Engineer: A phenylalanine stands out from one helix of our target, a PilZ domain protein from Geobacteraceae, and a minibinder sits against it.

The target sequence is MHDYYQLVTVADLPQDNRQILDTLTAIGAGKLPNDLRLLNYYRSIPVNYGATVESVERGSVELTVNQQQAIVMQLEKQVFLKSGHFPKDVLAAVTYVNIDKSVAILANFAYAVIRSERRQFVRVEVKDKIEASFSGDGFTVAGLLNDISLGGVAISATIPTHPDAGIKGKVTLRLPGGPFEMPAQVLRVIPAKQTDLCIIEIQPDNRTEKGISQYIFQRQVEIIRELKDSIF

The starting binder, our first baseline, is KLKIKKKLEKMNDEELEKYFEIVFQTLAAKYGSYNKALIISNDIMQKIYQGLFDEELEELLQELAKEYKKMQKKQ

Predicted complex (target, then binder):
Amino acid sequence: MHDYYQLVTVADLPQDNRQILDTLTAIGAGKLPNDLRLLNYYRSIPVNYGATVESVERGSVELTVNQQQAIVMQLEKQVFLKSGHFPKDVLAAVTYVNIDKSVAILANFAYAVIRSERRQFVRVEVKDKIEASFSGDGFTVAGLLNDISLGGVAISATIPTHPDAGIKGKVTLRLPGGPFEMPAQVLRVIPAKQTDLCIIEIQPDNRTEKGISQYIFQRQVEIIRELKDSIF
Amino acid sequence: KLKIKKKLEKMNDEELEKYFEIVFQTLAAKYGSYNKALIISNDIMQKIYQGLFDEELEELLQELAKEYKKMQKKQ
Repeated sequence: MHDYYQLVTVADLPQDNRQILDTLTAIGAGKLPNDLRLLNYYRSIPVNYGATVESVERGSVELTVNQQQAIVMQLEKQVFLKSGHFPKDVLAAVTYVNIDKSVAILANFAYAVIRSERRQFVRVEVKDKIEASFSGDGFTVAGLLNDISLGGVAISATIPTHPDAGIKGKVTLRLPGGPFEMPAQVLRVIPAKQTDLCIIEIQPDNRTEKGISQYIFQRQVEIIRELKDSIF
Repeated sequence: KLKIKKKLEKMNDEELEKYFEIVFQTLAAKYGSYNKALIISNDIMQKIYQGLFDEELEELLQELAKEYKKMQKKQ
């Protein structure tokens, strides 16, 4: 997955941590209304449920949480906290989870900007191997589709090339609903050890948007079902 | 009066997924945007699977059912 957040400071890290703990203490004591919600992403799908502050002790916060939230918290070892009582969103480390008892313990609080909330398009992680390619201006990127939205795709390049940002061309996606070809533009390339992740903006026409949206919808159904079934 | 909620509770997984597809198609037609339909249908599906089904959701689904019927009559 791409970078989901950027840490920020309001005052400084130790002071921000104390301010967050003070706010959570006030919520848990009933001095502030409980508007607390947690946020994680599971295969790019937001998981966003309410939580109850049970206790705040020695820099740690015990919460009662939704069980699906708890599963993703255990996988990610971190969680975002959202509340109107915070000046910014909060990131915390997850130090303990008990899924069966719907309990989590958080520590190491900091303010953050959640970049994934700024996206205009729904994005899903691709499950099966789907061939994808970009060609334009003498450059070719060929590989597997990593993720997809109606505005963009990420291709894990198996044939290395480093096109400059802004190169225009065409993307071809071999989705189950049929191959789709559309105008596209390279936004950036993120280097990795074995492959490069090529981030590409796409401009589908109406028919192609329908085909891509059907795939994205099917993936949403599958991902949400996968998370539900994990609670059993 | 949660009539749609009770109807959905009787559906098996296959029936429920077909229902979600109808909801998605209806939202896409209603808003003229596949992306908005994806956002709203994701929220609806999560609420249904989590048992977070309230009167607001019931009203929305009743409105979508009416919209879907209009789509069927237009041929």

Analyst: That is the target's F217, which lies against binder helices 2 and 3. Every structure and binding effect here is a computational prediction, and nothing is measured.

Engineer: In the binder, F24 on helix 2 rests on target S213 and F217, while I48 on helix 3 has no steady partner. What do F24→Y and I48→V do?

Analyst: Predicted affinity is about unchanged, so the baseline stays. Tyrosine keeps both contacts and its hydroxyl hydrogen-bonds to S213, with no evident net gain. V48 also lacks a steady partner.

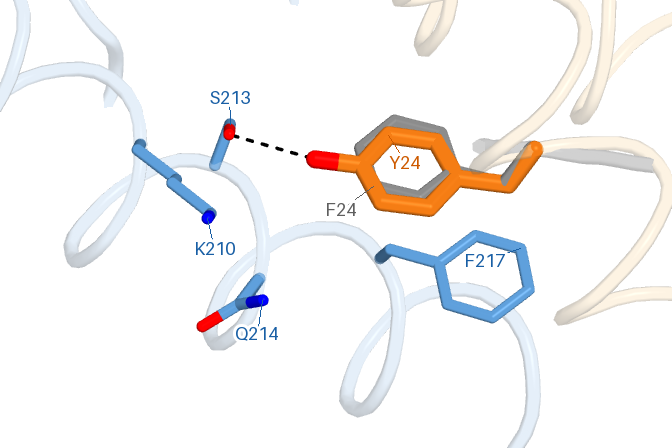
F24→Y beside target S213 and F217, with the old side chain gray, the new one orange and target residues blue. In every panel, a dashed line is a polar contact in that particular model; the text follows the consensus of the predictions, so the two can differ.

Engineer: Binder N35 on helix 3 hydrogen-bonds to the target backbone at Q120 and V122 and touches F121. What about N35→F with F24→Y?

Analyst: This mutant is predicted to bind far worse. F35 only grazes target V122 and L150. Since F24→Y was tolerated before, the likely cause is losing the amide that pairs with this loop's backbone.

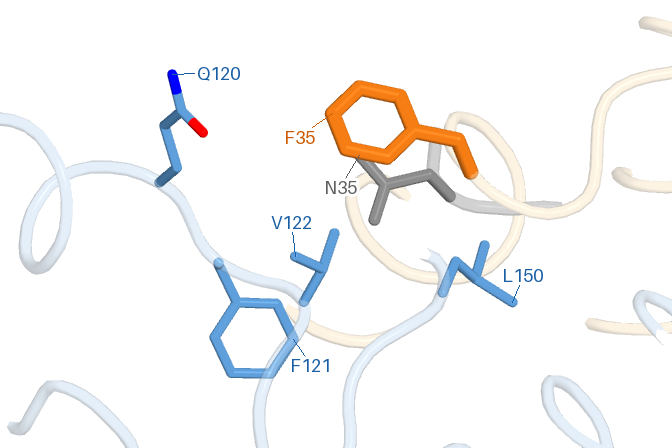
N35→F with target Q120, F121, V122 and L150.

Engineer: Binder L38 nestles among target V122, S213, I216 and F217, and binder F20 also meets F217. How do F20→L and L38→K fare?

Analyst: They are predicted to destabilize the complex severely. No reliable binding arrangement emerges, so there are no contacts to read. Burying a charge in that greasy pocket is a plausible cause, though F20→L may contribute.

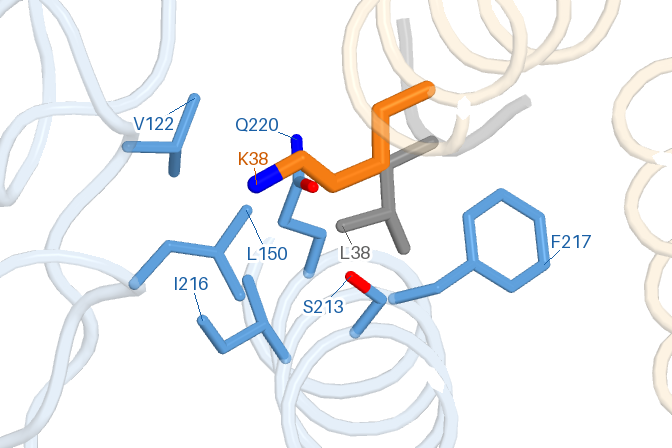
L38→K with target V122, S213, I216 and F217.

Engineer: Take N35→L, again at the loop-binding asparagine, with Q50→N. Binder Q50 lies against target Y49 and Q68 and hydrogen-bonds to the latter.

Analyst: Predicted affinity falls sharply. N50 hydrogen-bonds to both target residues, but L35 keeps only the F121 contact. I suspect the missing backbone bonds again, without clearing Q50→N.

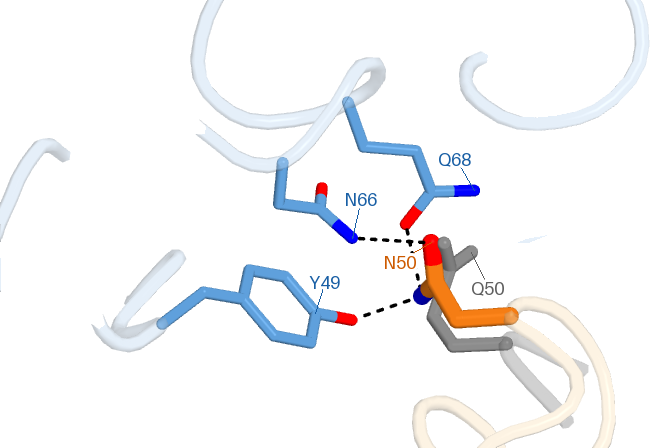
Q50→N with target Y49, N66 and Q68.

Engineer: Binder M45 on helix 3 spans target F217, V221 and I224. Suppose M45→I joins F24→Q, which removes the ring beside S213 and F217.

Analyst: The prediction hardly moves. Q24 still touches F217, and I45 holds F217 and I224. Binder F20 now reaches V221, which may compensate.

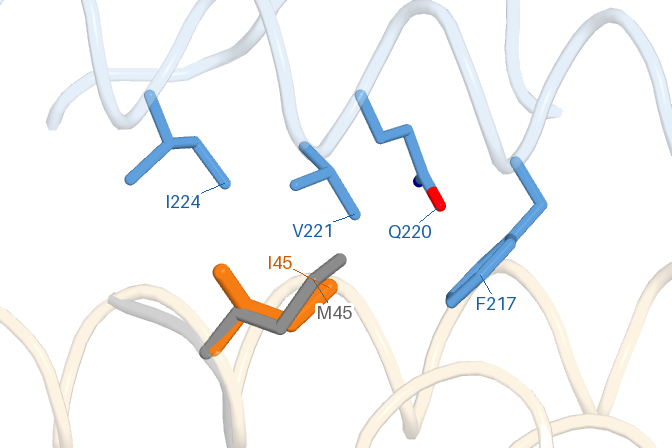
M45→I with target F217, V221 and I224.

Engineer: Binder E17 touches target V221 and forms a salt bridge with R225. Binder S41 brushes F217 and Q220. What of E17→K and S41→D?

Analyst: The pair is predicted to diminish binding. K17 keeps V221 but loses the bridge, and D41 hardly reaches F217. A positive charge facing arginine could be responsible, as could an acid near an aromatic surface.

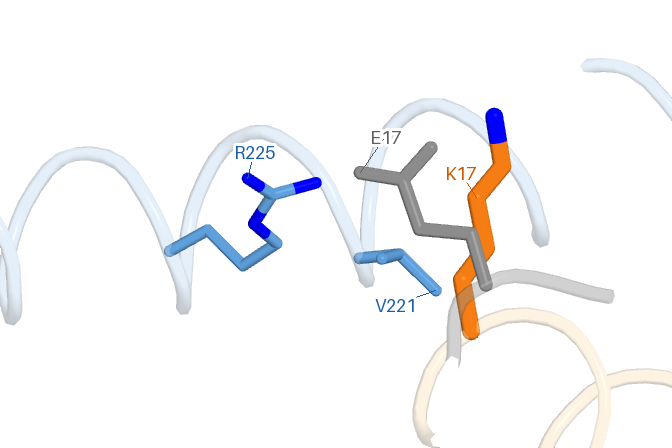
E17→K with target V221 and R225.

Engineer: What if the pocket leucine changes by L38→A, and the glutamine beside target Q68 by Q50→D?

Analyst: Binding is predicted to be much worse. D50 hydrogen-bonds to target Y49, N66 and Q68, but A38 loses S213, I216 and F217. An underfilled pocket probably matters, though the new charge may too.

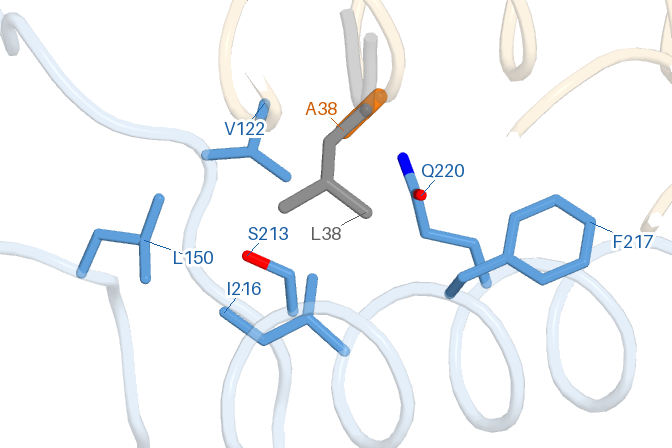
L38→A with target V122, S213, I216 and F217.

Engineer: Binder F20 and E21 on helix 2 both lean on target F217. And with F20→I and E21→R?

Analyst: The complex is predicted to be about as stable. Both replacements still touch F217, and R21 hydrogen-bonds to target Q218. This edge appears to need neither the ring nor the acid.

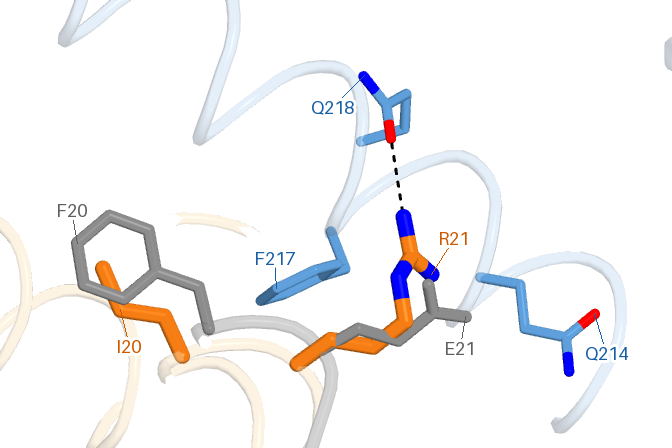
F20→I and E21→R with target Q214, F217 and Q218.

Engineer: Binder N42 on helix 3 skims target I45, P46, Q220 and I224. How does N42→T do with F24→V, beside S213 and F217?

Analyst: They are predicted to destabilize the complex greatly. T42 hydrogen-bonds to Q220 and V24 touches only F217, while binder N35 and L38 lose their bonds to target V122 and Q220, respectively. Both new residues are beta-branched, which helices tend to dislike, so either might disturb the fit.

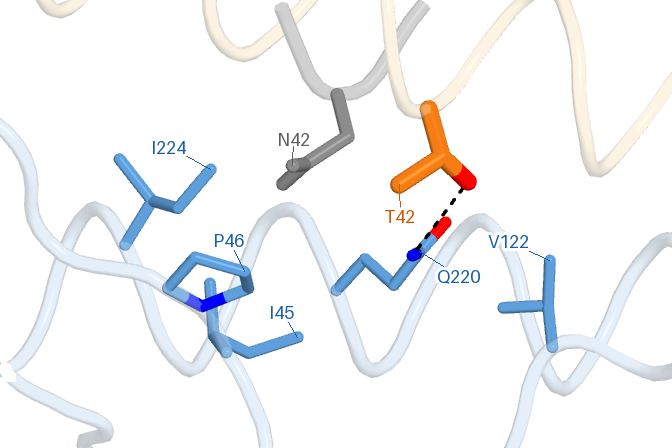
N42→T with target I45, P46, Q220 and I224.

Engineer: Now pair F24→Y, at that same site, with Q50→G, removing the side chain that meets target Y49 and Q68.

Analyst: Predicted affinity rises, and this mutant becomes the baseline. Y24 bonds to S213, G50 makes only faint contact, and the backbone of binder Q46 gains a hydrogen bond to target Y49. Glycine may let helix 3 settle closer. F24→Y brought no gain earlier, which points toward G50 or the combination.

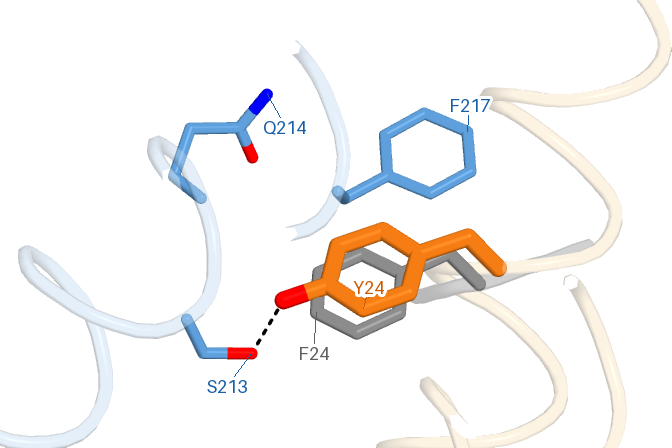
F24→Y with target S213, Q214 and F217.

Engineer: Binder Y34 on helix 3 lies across target E209, K210 and S213. What happens with Y34→N and M45→H, at the methionine spanning F217, V221 and I224?

Analyst: Predicted binding holds level. N34 hydrogen-bonds to E209 and touches S213, while H45 retains only F217. Binder F20 presses on F217 and V221, perhaps covering the loss.

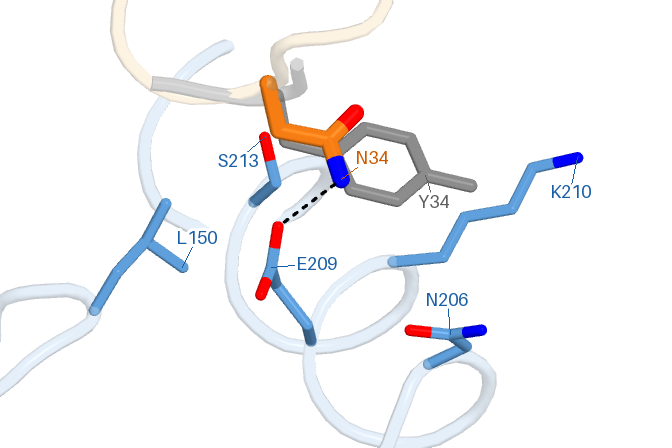
Y34→N with target E209, K210 and S213.

Engineer: And Y34→N with E17→Q, which neutralizes the partner of target R225?

Analyst: No real change is predicted. N34 behaves as before, and Q17 hydrogen-bonds to target Q218 and R225. A neutral polar group seems able to stand in for the salt bridge.

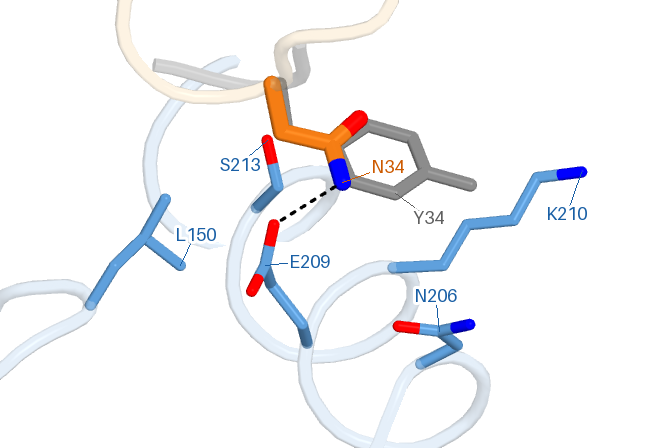
Y34→N with target E209, K210 and S213.

Engineer: Binder Y24 bonds to target S213 and touches F217, and Y34 covers E209, K210 and S213. What about Y24→I with Y34→L?

Analyst: This mutant is predicted to bind far worse. I24 keeps F217 and L34 keeps E209 and K210, but neither reaches S213. That loss may matter, as may beta-branching at 24, which echoes the valine mutant.

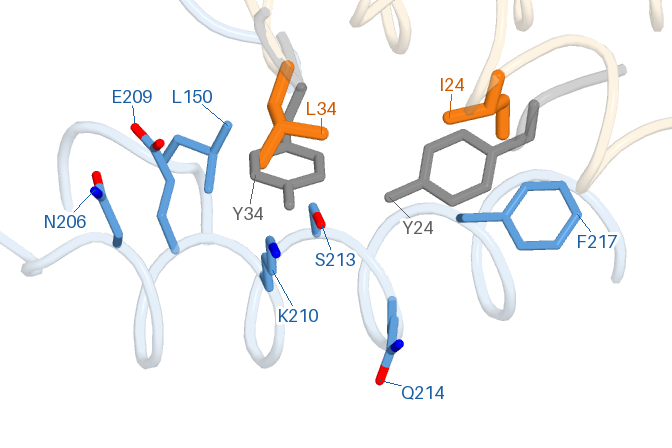
Y24→I and Y34→L with target E209, K210, S213 and F217.

Engineer: Binder L52, in the loop after helix 3, touches target Y49. Try L52→Q with Y34→I, at the tyrosine over E209, K210 and S213.

Analyst: Predicted affinity stays about the same. I34 meets target L150 and E209, and Q52 keeps the tyrosine contact. Position 34 apparently tolerates an aliphatic residue, which shifts suspicion in the previous mutant toward Y24→I.

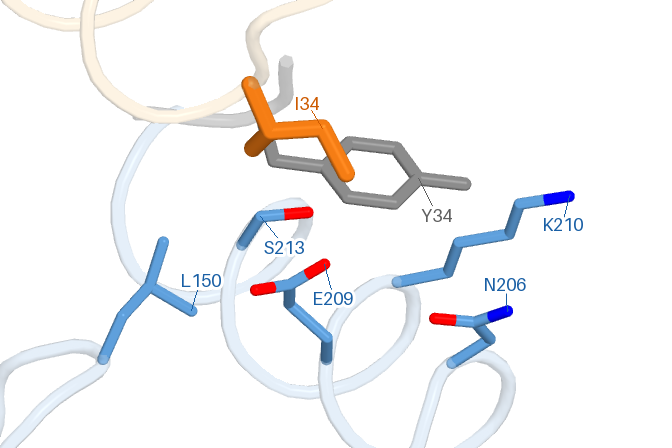
Y34→I with target L150, E209 and K210.

Engineer: In this baseline, binder F20 only grazes target F217. What about F20→Y with Y34→E at that same tyrosine?

Analyst: They are predicted to diminish binding drastically. Y20 rests on F217, and E34 keeps the old partners and hydrogen-bonds to S213, so the contacts offer little explanation. Repulsion from target E209 is possible, but unproven.

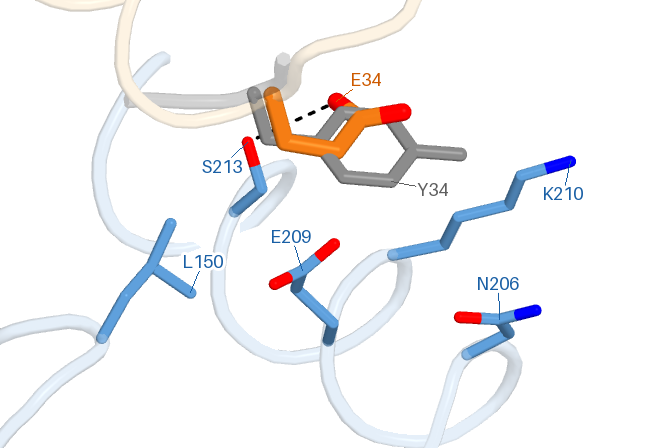
Y34→E with target E209, K210 and S213.

Engineer: The binder's own Y49 rests on target I224 and K228. How does Y49→L fare alongside L38→I in the pocket?

Analyst: Predicted affinity falls. I38 loses F217 and the backbone bond to Q220, and L49 makes only glancing contacts. The pocket may prefer leucine's shape, though both mutations changed contacts.

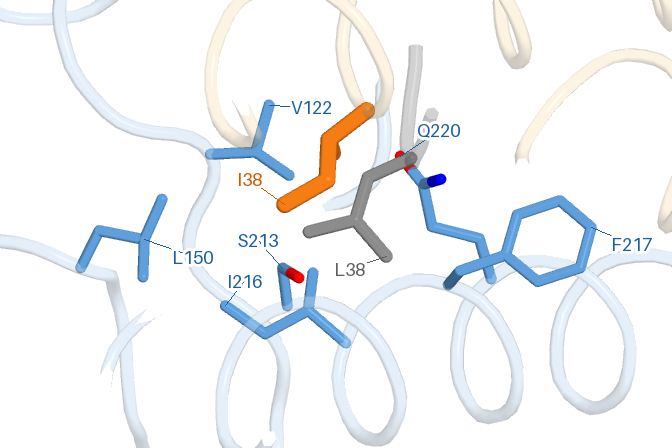
L38→I with target V122, S213, I216, F217 and Q220.

Engineer: Consider Y49→A, at the binder residue on I224 and K228, plus L52→E, at the one touching the target's Y49.

Analyst: They are predicted to stabilize the complex and are carried into a new baseline. The A49 backbone hydrogen-bonds to target Q68. E52 forms a salt bridge with target R37, touches target Y49 and bonds to the backbone of target G50. Less bulk and a complementary charge could both help, and their shares can't be separated.

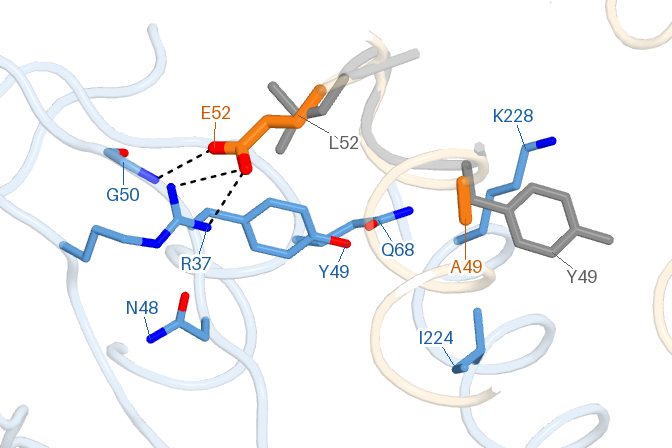
Y49→A and L52→E with target R37, Y49, G50 and Q68.

Engineer: With binder A49 bonded to target Q68, and E17 meeting V221 and R225, what do A49→L and E17→D bring?

Analyst: Predicted binding is essentially unchanged, so the baseline stands. D17 keeps the salt bridge but loses V221, and L49 trades Q68 for I224 and K228. Leucine's tolerance here suggests that alanine is optional, and that L38→I was the earlier problem.

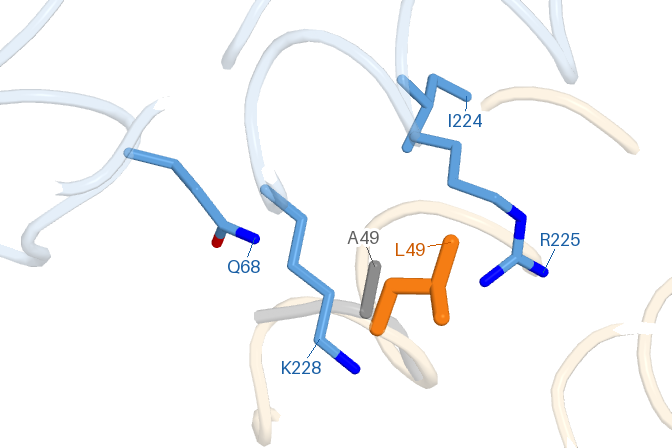
A49→L with target Q68, I224 and K228.

Engineer: Which design is best overall?

Analyst: The one carrying F24→Y, Y49→A, Q50→G and L52→E. It is predicted to bind far better than the start, with a confidently modelled interface.

Its sequence is KLKIKKKLEKMNDEELEKYFEIVYQTLAAKYGSYNKALIISNDIMQKIAGGEFDEELEELLQELAKEYKKMQKKQ

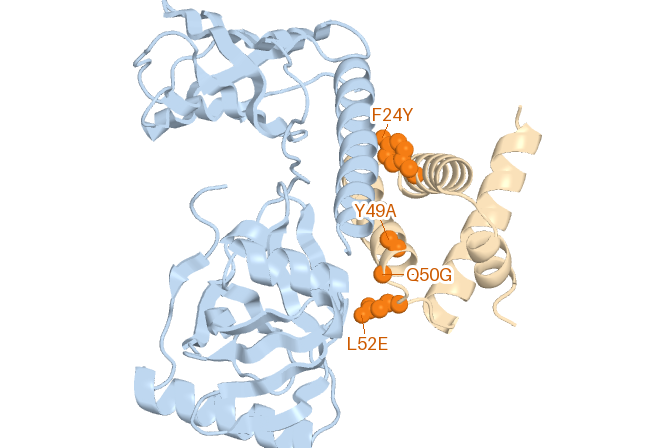
The final complex, with the target pale blue, the binder pale orange and side chains that differ from the start as orange spheres.

Engineer: What does this target want from a binder?

Analyst: The predictions favor asparagine at binder 35 for the target's loop backbone, and leucine at 38 for the pocket beside F217. At 24 they favor tyrosine reaching target S213, though phenylalanine and glutamine are tolerated. Around the end of helix 3, they favor glycine at 50 and glutamate at 52 facing target R37, with alanine or leucine at 49. Position 17 suits an acid or glutamine opposite target R225, while 34 and 45 accept several neutral side chains.

They argue against hydrophobic residues at 35 and against charging, shrinking or reshaping L38. Beta-branched residues at 24, lysine at 17 and glutamate at 34 are also best avoided, though each appeared only alongside a second mutation.